# Tuning an antibody against a ferritin-like protein

The target is a ferritin/DPS domain-containing protein from Planctomycetia. Its binding site is mostly helical and rich in acidic side chains, with a few nonpolar ones among them. The binder is an antibody Fv.

Target sequence: MSISTSDILNHISAIHTYSLAAYLRWTAPYFAPEQQEERETLDVIIADQERTVDKIGAMIIDMREVVIGGEFPLDYTSYHDLGFDYLLGKLIENETEIIEKVTKCVNALPEDSEFRAVAEEVLGNDKAHLEMLQELQDGAATA

Starting heavy (VH) and light (VL) chains: VH: QVQLVQSGAEVKKPGASVKVSCKASGYTESVKTINWVRQAPGQGLEWMGLIKFKSGETNYAQKLQGRVTMTTDTSTSTAYMELRSLRSDDTAVYYCARLRISIPSAYWGQGTLVTVSS VL: DIQMTQSPSSLSASVGDRVTITCKASQNIYNRLGWYQQKPGKAPKRLIYSASRLQSGVPSRFSGSGSGTEFTLTISNLQPEDFATYYCQQGYDGTITFGQGTKLEIK

Predicted starting complex, target first:
Amino acid sequence: MSISTSDILNHISAIHTYSLAAYLRWTAPYFAPEQQEERETLDVIIADQERTVDKIGAMIIDMREVVIGGEFPLDYTSYHDLGFDYLLGKLIENETEIIEKVTKCVNALPEDSEFRAVAEEVLGNDKAHLEMLQELQDGAATA
Amino acid sequence: QVQLVQSGAEVKKPGASVKVSCKASGYTESVKTINWVRQAPGQGLEWMGLIKFKSGETNYAQKLQGRVTMTTDTSTSTAYMELRSLRSDDTAVYYCARLRISIPSAYWGQGTLVTVSS
Amino acid sequence: DIQMTQSPSSLSASVGDRVTITCKASQNIYNRLGWYQQKPGKAPKRLIYSASRLQSGVPSRFSGSGSGTEFTLTISNLQPEDFATYYCQQGYDGTITFGQGTKLEIK
């Protein structure tokens, strides 16, 4: 049984609707006064993910399909009231996971389709978000 | 708000060196990298390089390799740019700036005029 | 290094006009492009970041578009204060490259 295009698009939408960044919009993590760029980085990522969800949702509706809801992972409840320094590592892990999942979605979409082209744009945005988070780790040790 | 305040104007002779300072004030720990950009009279903007404030890691423009050194002093929240073996075409306004292209925050120092004349 | 080619180098226009300035990158820089305005004797002021995102306090008659290798700054309904020099800037590969600038003059 093959997975439909609308199922793949709904998966892409859910990945960005229920991301850690999206969750942290609701819980408003603590930012120290010197962490203005960190706050701005999170805000930009959230805004981009919302645009992705809106675009993908419109495509699903244009296909006369249903946008399917979901939920945040229960693990995210452990991130309430934490400082952004701790959460940055978790955001990098989550964004890496998003890239892996979206890559699989891109590969599952028909070649030369408008849907694959949009999913590739989404993947490019997700990779840019990972780079933005990694830029905040100035002077951080690497393995 | 973060502000970048630069050292004052300098007049130098060819062959000398100049060291321009750029002090961050306000939320100084928020400054991650500092770019240096110069502009000769009537000319465009030329990127000179960047320095990561805490690690001291640098990336210099190829044109200036070997002539430029950038450093930081984290205890004073100050970045420095030293340009050696000055020539008359190094006459320019030198800016320090925080220029992350992906976020709304951007900061420019007020500029430092360096005049190189014989 | 990533080369940025900005066009035109100068442009004459009247108040109320719509103008377009183009910037081309030598390789894919995704949306890692900014647009700056500079008036004589002043530091540059960033108008647009991430190719299309307007800085706070910048009038909505300014807009940016494009991705990949070709980018456009559009100024609609030109005002007297818009006559200045404009630069694009890439910030993709750990370096920064500016376009050579576009001087926008009153006709």

Numbering runs sequentially along each chain. Binder residues are marked heavy or light, and unmarked residues are the target's. Every structure and every effect on binding here is a computational judgment, not a measurement.

## 1. Heavy S30N + heavy P104R

Heavy S30, in CDR-H1, rests against E34, and heavy P104, in CDR-H3, against E40. What is the expected outcome relative to the starting design?

Binding is likely much impaired, and the start stays best. The mutant has no reliable pose. Replacing a rigid proline with a long arginine may disturb CDR-H3, but the pair cannot be separated.

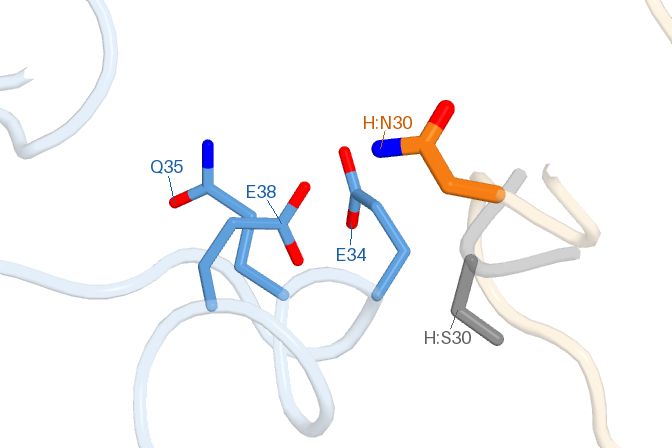
Heavy S30N, laid onto the earlier pose near E34, Q35 and E38, with the old side chain gray, the new one orange and target residues blue. The close-ups each come from a single predicted structure, whose polar contacts are dashed; the text goes by what most predictions agree on, which may be fewer bonds.

## 2. Heavy R100H + heavy S105Y

In CDR-H3, heavy R100 forms a salt bridge with E135 and hydrogen-bonds to T41 and the M132 backbone. Heavy S105 hydrogen-bonds to Q36 and E40. Is this mutant a weaker or stronger partner?

Apparently neither, by prediction, so it is not kept. The pose shifts: the histidine lies against E131, M132 and E135, while the tyrosine meets E37 and hydrogen-bonds to E40. These contacts, with a new bridge from heavy K32 to E37, may offset the lost bonds.

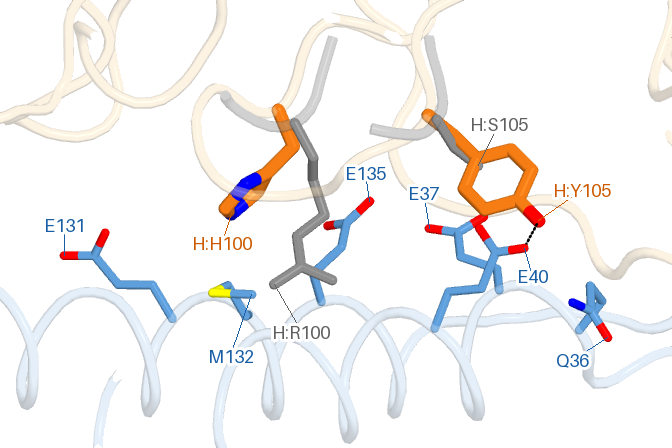
Heavy R100H + heavy S105Y near Q36, E37, E40, E131, M132 and E135, with the old binder laid onto the new pose.

## 3. Light R32A + light R53V

Light R32, in CDR-L1, bridges to E131 and E135. Light R53, in CDR-L2, bridges to D48 but sits near the like-charged R51. Do these substitutions tend to improve or spoil binding?

They tend to spoil it in the model and are dropped. Neither small side chain keeps steady contact. Losing salt bridges with nothing in return is a plausible cause, though each position's share is unknown.

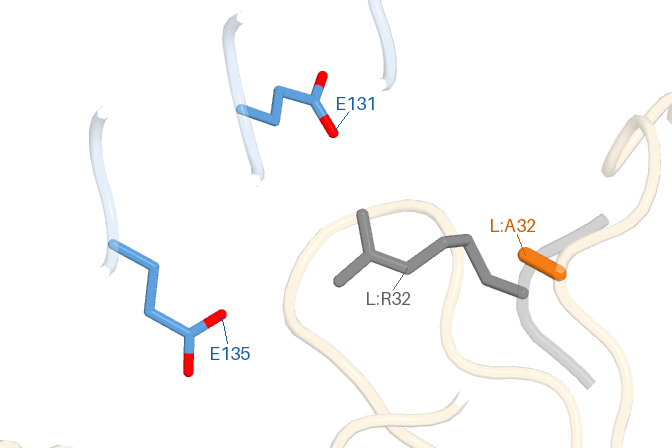
Light R32A with E131 and E135.

## 4. Heavy P104N + light G91N

Heavy P104 touches E40, while light G91, in CDR-L3, has no steady contact. Does this pair raise, lower or preserve binding?

It lowers predicted binding sharply and is discarded. Heavy N104 hydrogen-bonds to E40 and light N91 grazes E131, but the pose moves and CDR-H1 loses contacts with P33 and E34. Proline and glycine both have unusual backbone preferences, so either loop may have lost a useful shape.

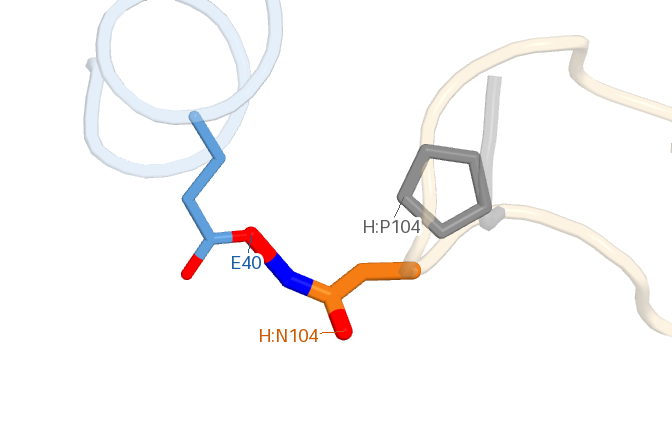
Heavy P104N beside E40, with the old binder laid onto the new pose.

## 5. Heavy S102F

Heavy S102, in CDR-H3, sits against M132. How would phenylalanine change engagement with the target?

It weakens modelled engagement, so serine stays. The ring reaches both A128 and M132, but light R32 loses its bridge to E135, and heavy E29 and heavy S30 leave E34. The ring seems too bulky to fit without unsettling other contacts.

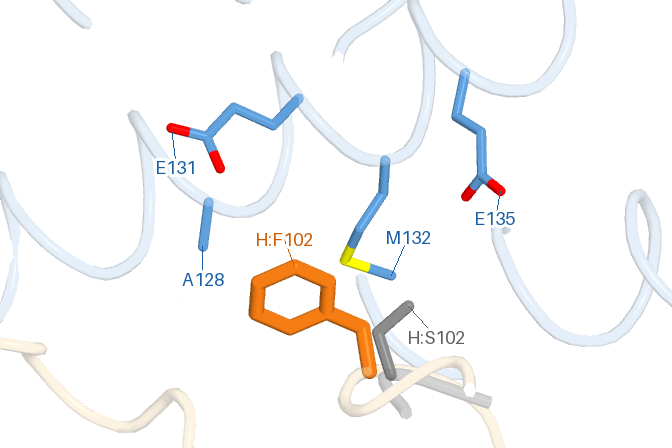
Heavy S102F among A128, E131, M132 and E135.

## 6. Heavy S30N + heavy S105L

Heavy S30 touches E34, and heavy S105 hydrogen-bonds to Q36 and E40. What is expected relative to the best design so far?

Binding is likely impaired, and neither substitution is kept. The asparagine gains a hydrogen bond to the E34 backbone. The leucine touches E37 and E40 without bonding to them, and heavy R100 loses its bond to T41. Those polar losses may outweigh the gain. Since heavy S30N allows a pose here, heavy P104R looks the likelier trouble in mutant 1.

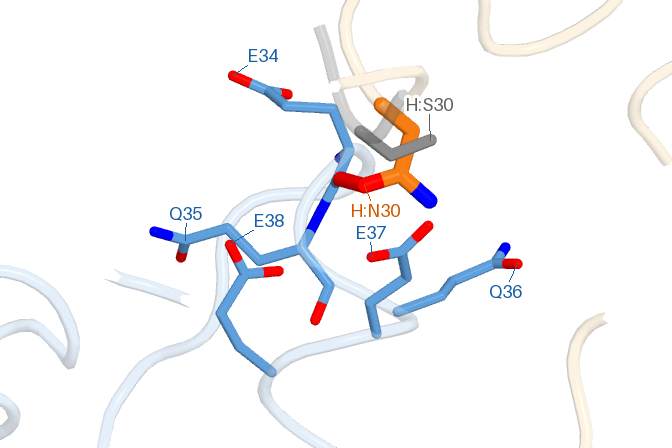
Heavy S30N with E34, Q35, Q36, E37 and E38.

## 7. Heavy E29S + heavy S30R

Both CDR-H1 residues touch E34, and heavy E29 shares its negative charge. Does this mutant make a weaker or stronger partner?

Neither, the prediction suggests, so the start remains. The arginine bridges to E34 and D85, and the serine brushes A141. However, the pose shifts and light R32 loses its bridges to E131 and E135, so gains and losses probably cancel.

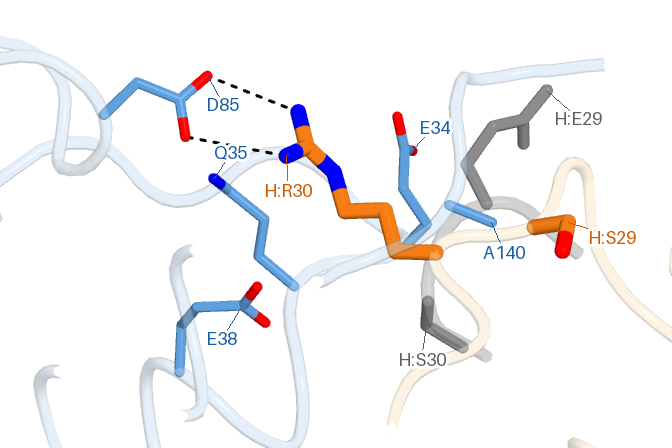
Heavy S30R + heavy E29S with E34, Q35, E38, D85 and A140.

## 8. Heavy Y27D + heavy S105E

Heavy Y27, in CDR-H1, lies against P33 and E34, while heavy S105 bonds to Q36 and E40. Are these substitutions likely to improve or spoil binding?

They are predicted to spoil it badly and are set aside. No dependable pose emerges. Both put negative charge where target glutamates were close, making repulsion a reasonable explanation.

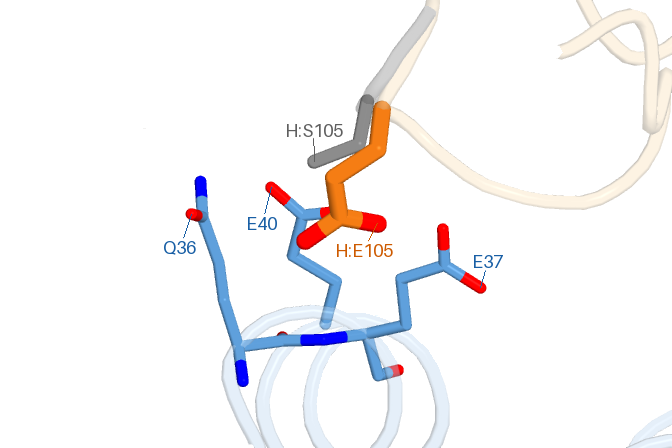
Heavy S105E, laid onto the earlier pose near Q36, E37 and E40.

## 9. Heavy I103F + light G91N

Heavy I103, in CDR-H3, nestles against E37, E40 and T41, and light G91 has no steady partner. Is binding raised, lowered or preserved?

Computed binding falls steeply, and the mutant is dropped. Its placement on the target is uncertain. The ring may not fit the isoleucine's space, but light G91N also appears in mutant 4 and could be responsible.

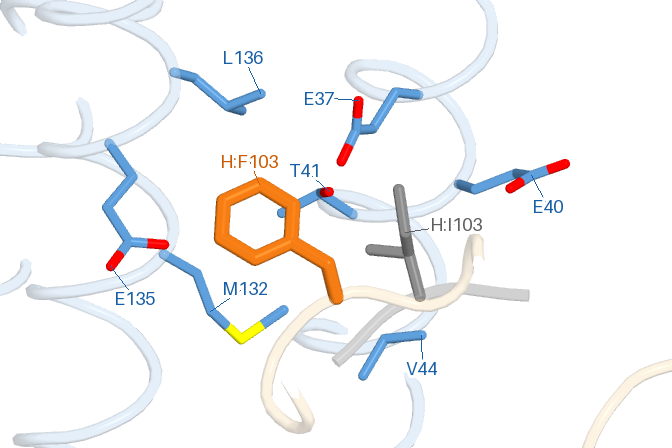
Heavy I103F with E37, E40, T41, V44, M132, E135 and L136.

## 10. Heavy R98F + light Y92I

Heavy R98, in CDR-H3, bridges to E37, while light Y92, in CDR-L3, only grazes E131. How would this pair change engagement?

It greatly weakens predicted engagement and is not kept. The model finds no convincing pose. Phenylalanine cannot pair with E37 as arginine does, which may matter, although the light substitution could contribute.

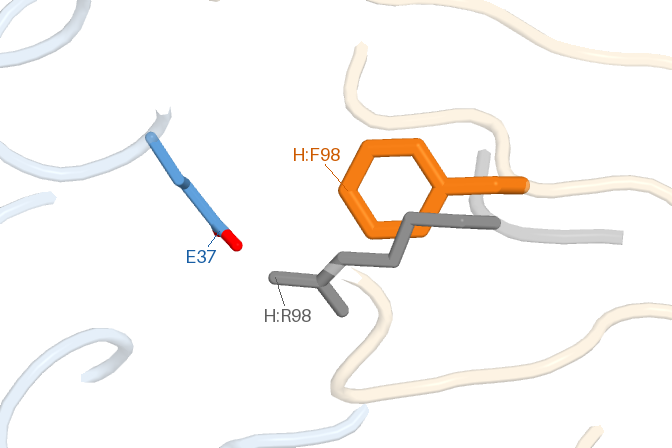
Heavy R98F beside E37.

## 11. Heavy F53M + light R53M

Heavy F53, in CDR-H2, has no steady target contact. Light R53 sits between D48 and R51. What outcome is expected against the best design so far?

Binding is likely comparable, so the start is retained. Heavy M53 stays clear of the target, and light M53 just brushes R51. Losing the attraction to D48 may be balanced by relief from repulsion. This hints that light R53V is not the main problem in mutant 3, though valine and methionine differ.

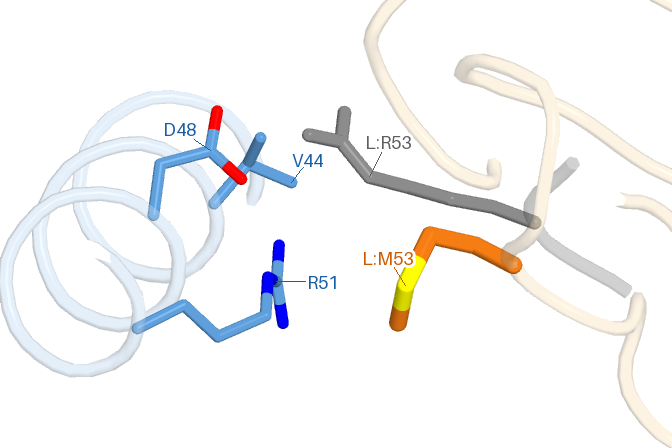
Light R53M with V44, D48 and R51.

## 12. Light Y92R

Light Y92 makes only glancing contact with E131. Is the arginine mutant a weaker or stronger partner?

Stronger, the prediction says, and it becomes the best design so far. Light R92 forms a salt bridge with E131, and light Y30 settles against K127 and A128. A long, positive side chain appears to turn a marginal contact into a useful one while leaving the rest intact.

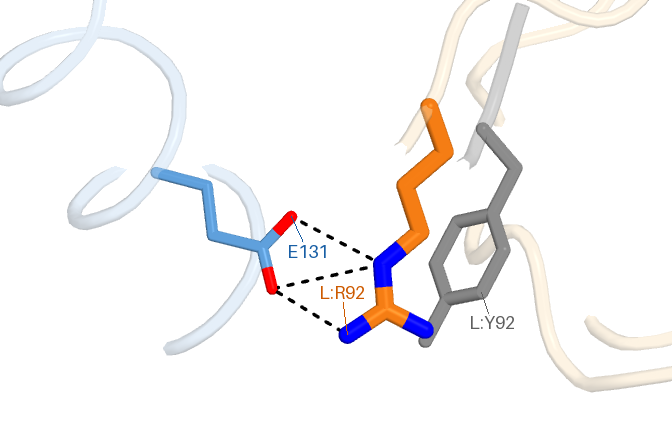
Light Y92R beside E131.

## 13. Heavy F53L + heavy S102N

Heavy F53 has no steady contact, and heavy S102 touches M132. Added to light Y92R, do these substitutions tend to improve or spoil binding?

They improve it in the model, and both are carried forward. The leucine stays off the target and the asparagine still touches M132. Light R32 now meets A128, and light R92 lies more closely against E131. Asparagine may fill its space better than serine without phenylalanine's bulk, but an indirect effect of the leucine is also possible.

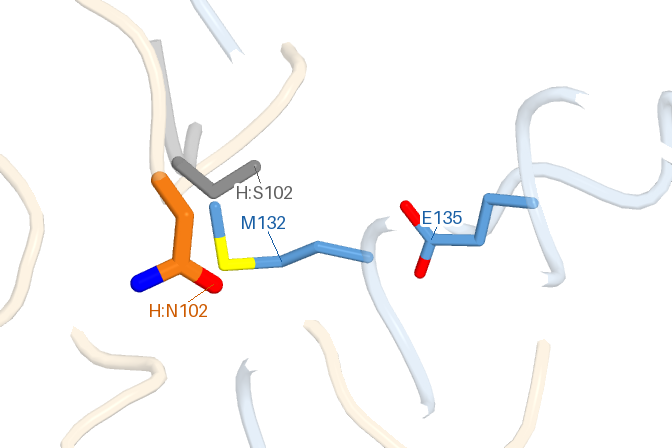
Heavy S102N with M132 and E135.

## 14. Heavy I101F

Heavy I101, in CDR-H3, makes no steady target contact. Does phenylalanine here raise, lower or preserve binding?

It lowers expected binding greatly, so mutant 13 stays best. The ring finds no partner, heavy R100 loses its bond to T41, and light R92 loses some contact with E131. These changes hardly explain so large a drop, and the ring may disturb the loop's own packing.

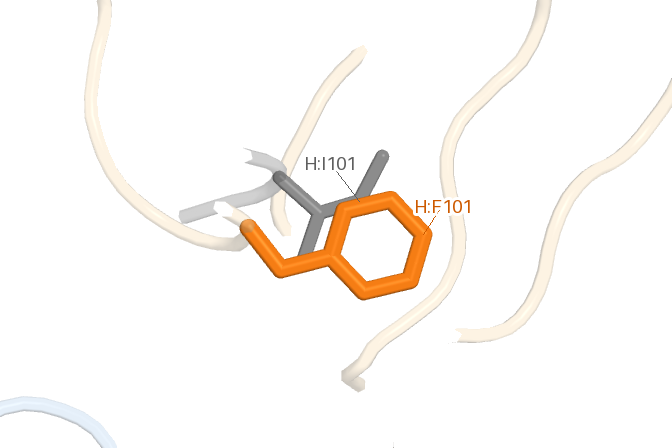
Heavy I101F, with no target residue near enough to draw.

## 15. Heavy E29G + light R32I

Heavy E29 lies against the like-charged E34. Light R32 touches A128 and bridges to E131 and E135. How would this pair change engagement?

It strengthens predicted engagement and becomes the best design so far. The glycine only skims E34, and the isoleucine rests on A128. Heavy I101 now reaches E131, M132 and E135, and heavy R100 presses closer to E135. Less repulsion, more room for CDR-H3, or both could explain the gain. Unlike in mutant 3, light R92 is available to pair with E131, and the replacement at light 32 keeps a contact.

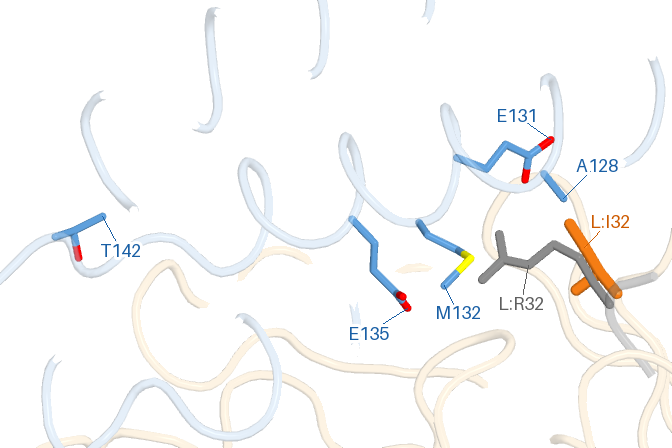
Light R32I with A128, E131, M132, E135 and T142.

## 16. Heavy N102S + light I32R

Heavy N102 touches M132 and light I32 touches A128. What is expected from restoring both starting residues?

Binding is likely much impaired, and the reversal is not kept. The serine still meets M132, and the arginine regains its bridges to E131 and E135. Yet heavy R100 loses packing against E135 and L136, and heavy I101 leaves E131. A close CDR-H3 fit may be worth more than those bridges, though neither substitution is isolated.

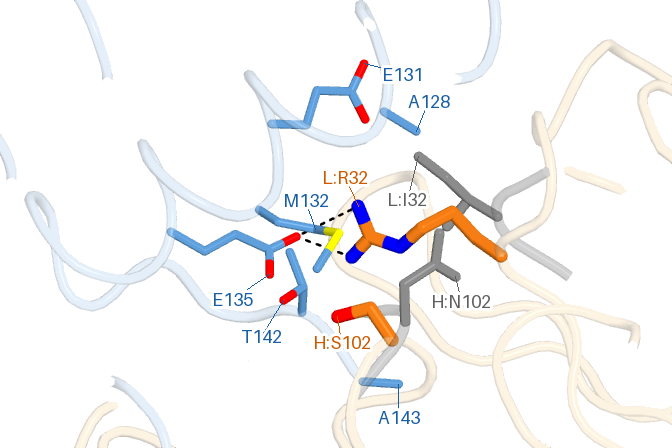
Light I32R + heavy N102S with A128, E131, M132, E135, T142 and A143.

## The resulting design

The best overall is mutant 15, carrying heavy E29G + heavy F53L + heavy S102N + light R32I + light Y92R. It has a confidently modelled interface and is predicted to bind far better than the start.

Final sequences: VH: QVQLVQSGAEVKKPGASVKVSCKASGYTGSVKTINWVRQAPGQGLEWMGLIKLKSGETNYAQKLQGRVTMTTDTSTSTAYMELRSLRSDDTAVYYCARLRINIPSAYWGQGTLVTVSS VL: DIQMTQSPSSLSASVGDRVTITCKASQNIYNILGWYQQKPGKAPKRLIYSASRLQSGVPSRFSGSGSGTEFTLTISNLQPEDFATYYCQQGRDGTITFGQGTKLEIK

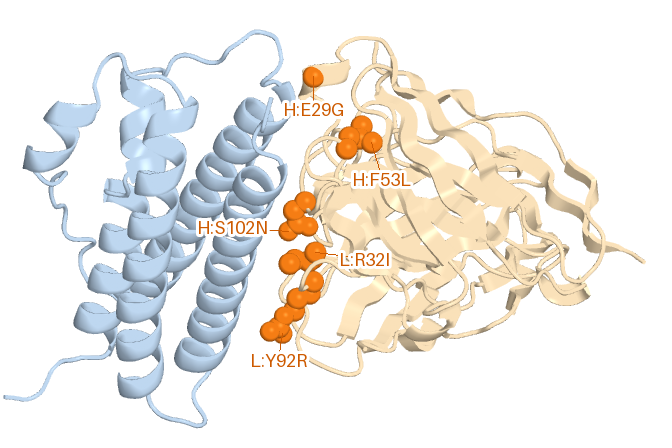
The whole final complex, with the target pale blue, the binder pale orange and side chains that differ from the start as orange spheres.

## What this target wants

The predictions favor an interface centered on CDR-H3, with positive charges placed against particular glutamates: heavy K32 at E38, heavy R98 at E37, heavy R100 at E135 and light R92 at E131. Light R92 has the clearest support, since its substitution helps on its own. Extra salt bridges do not guarantee a gain, and the bridge from light R53 to D48 seems dispensable.

Between the charges, the models favor moderately sized side chains: isoleucine at heavy 101 and 103, asparagine at heavy 102 against M132, and isoleucine at light 32 against A128, beside light Y30. They also favor keeping heavy P104, light G91 and a hydrogen-bond donor for E40 at heavy 105, although this evidence comes from paired substitutions.

The predictions argue against phenylalanine at heavy 101 or 102 and, less directly, at heavy 98 or 103. They also discourage acidic side chains facing E34 or E40, and removing salt bridges when no other contact takes their place.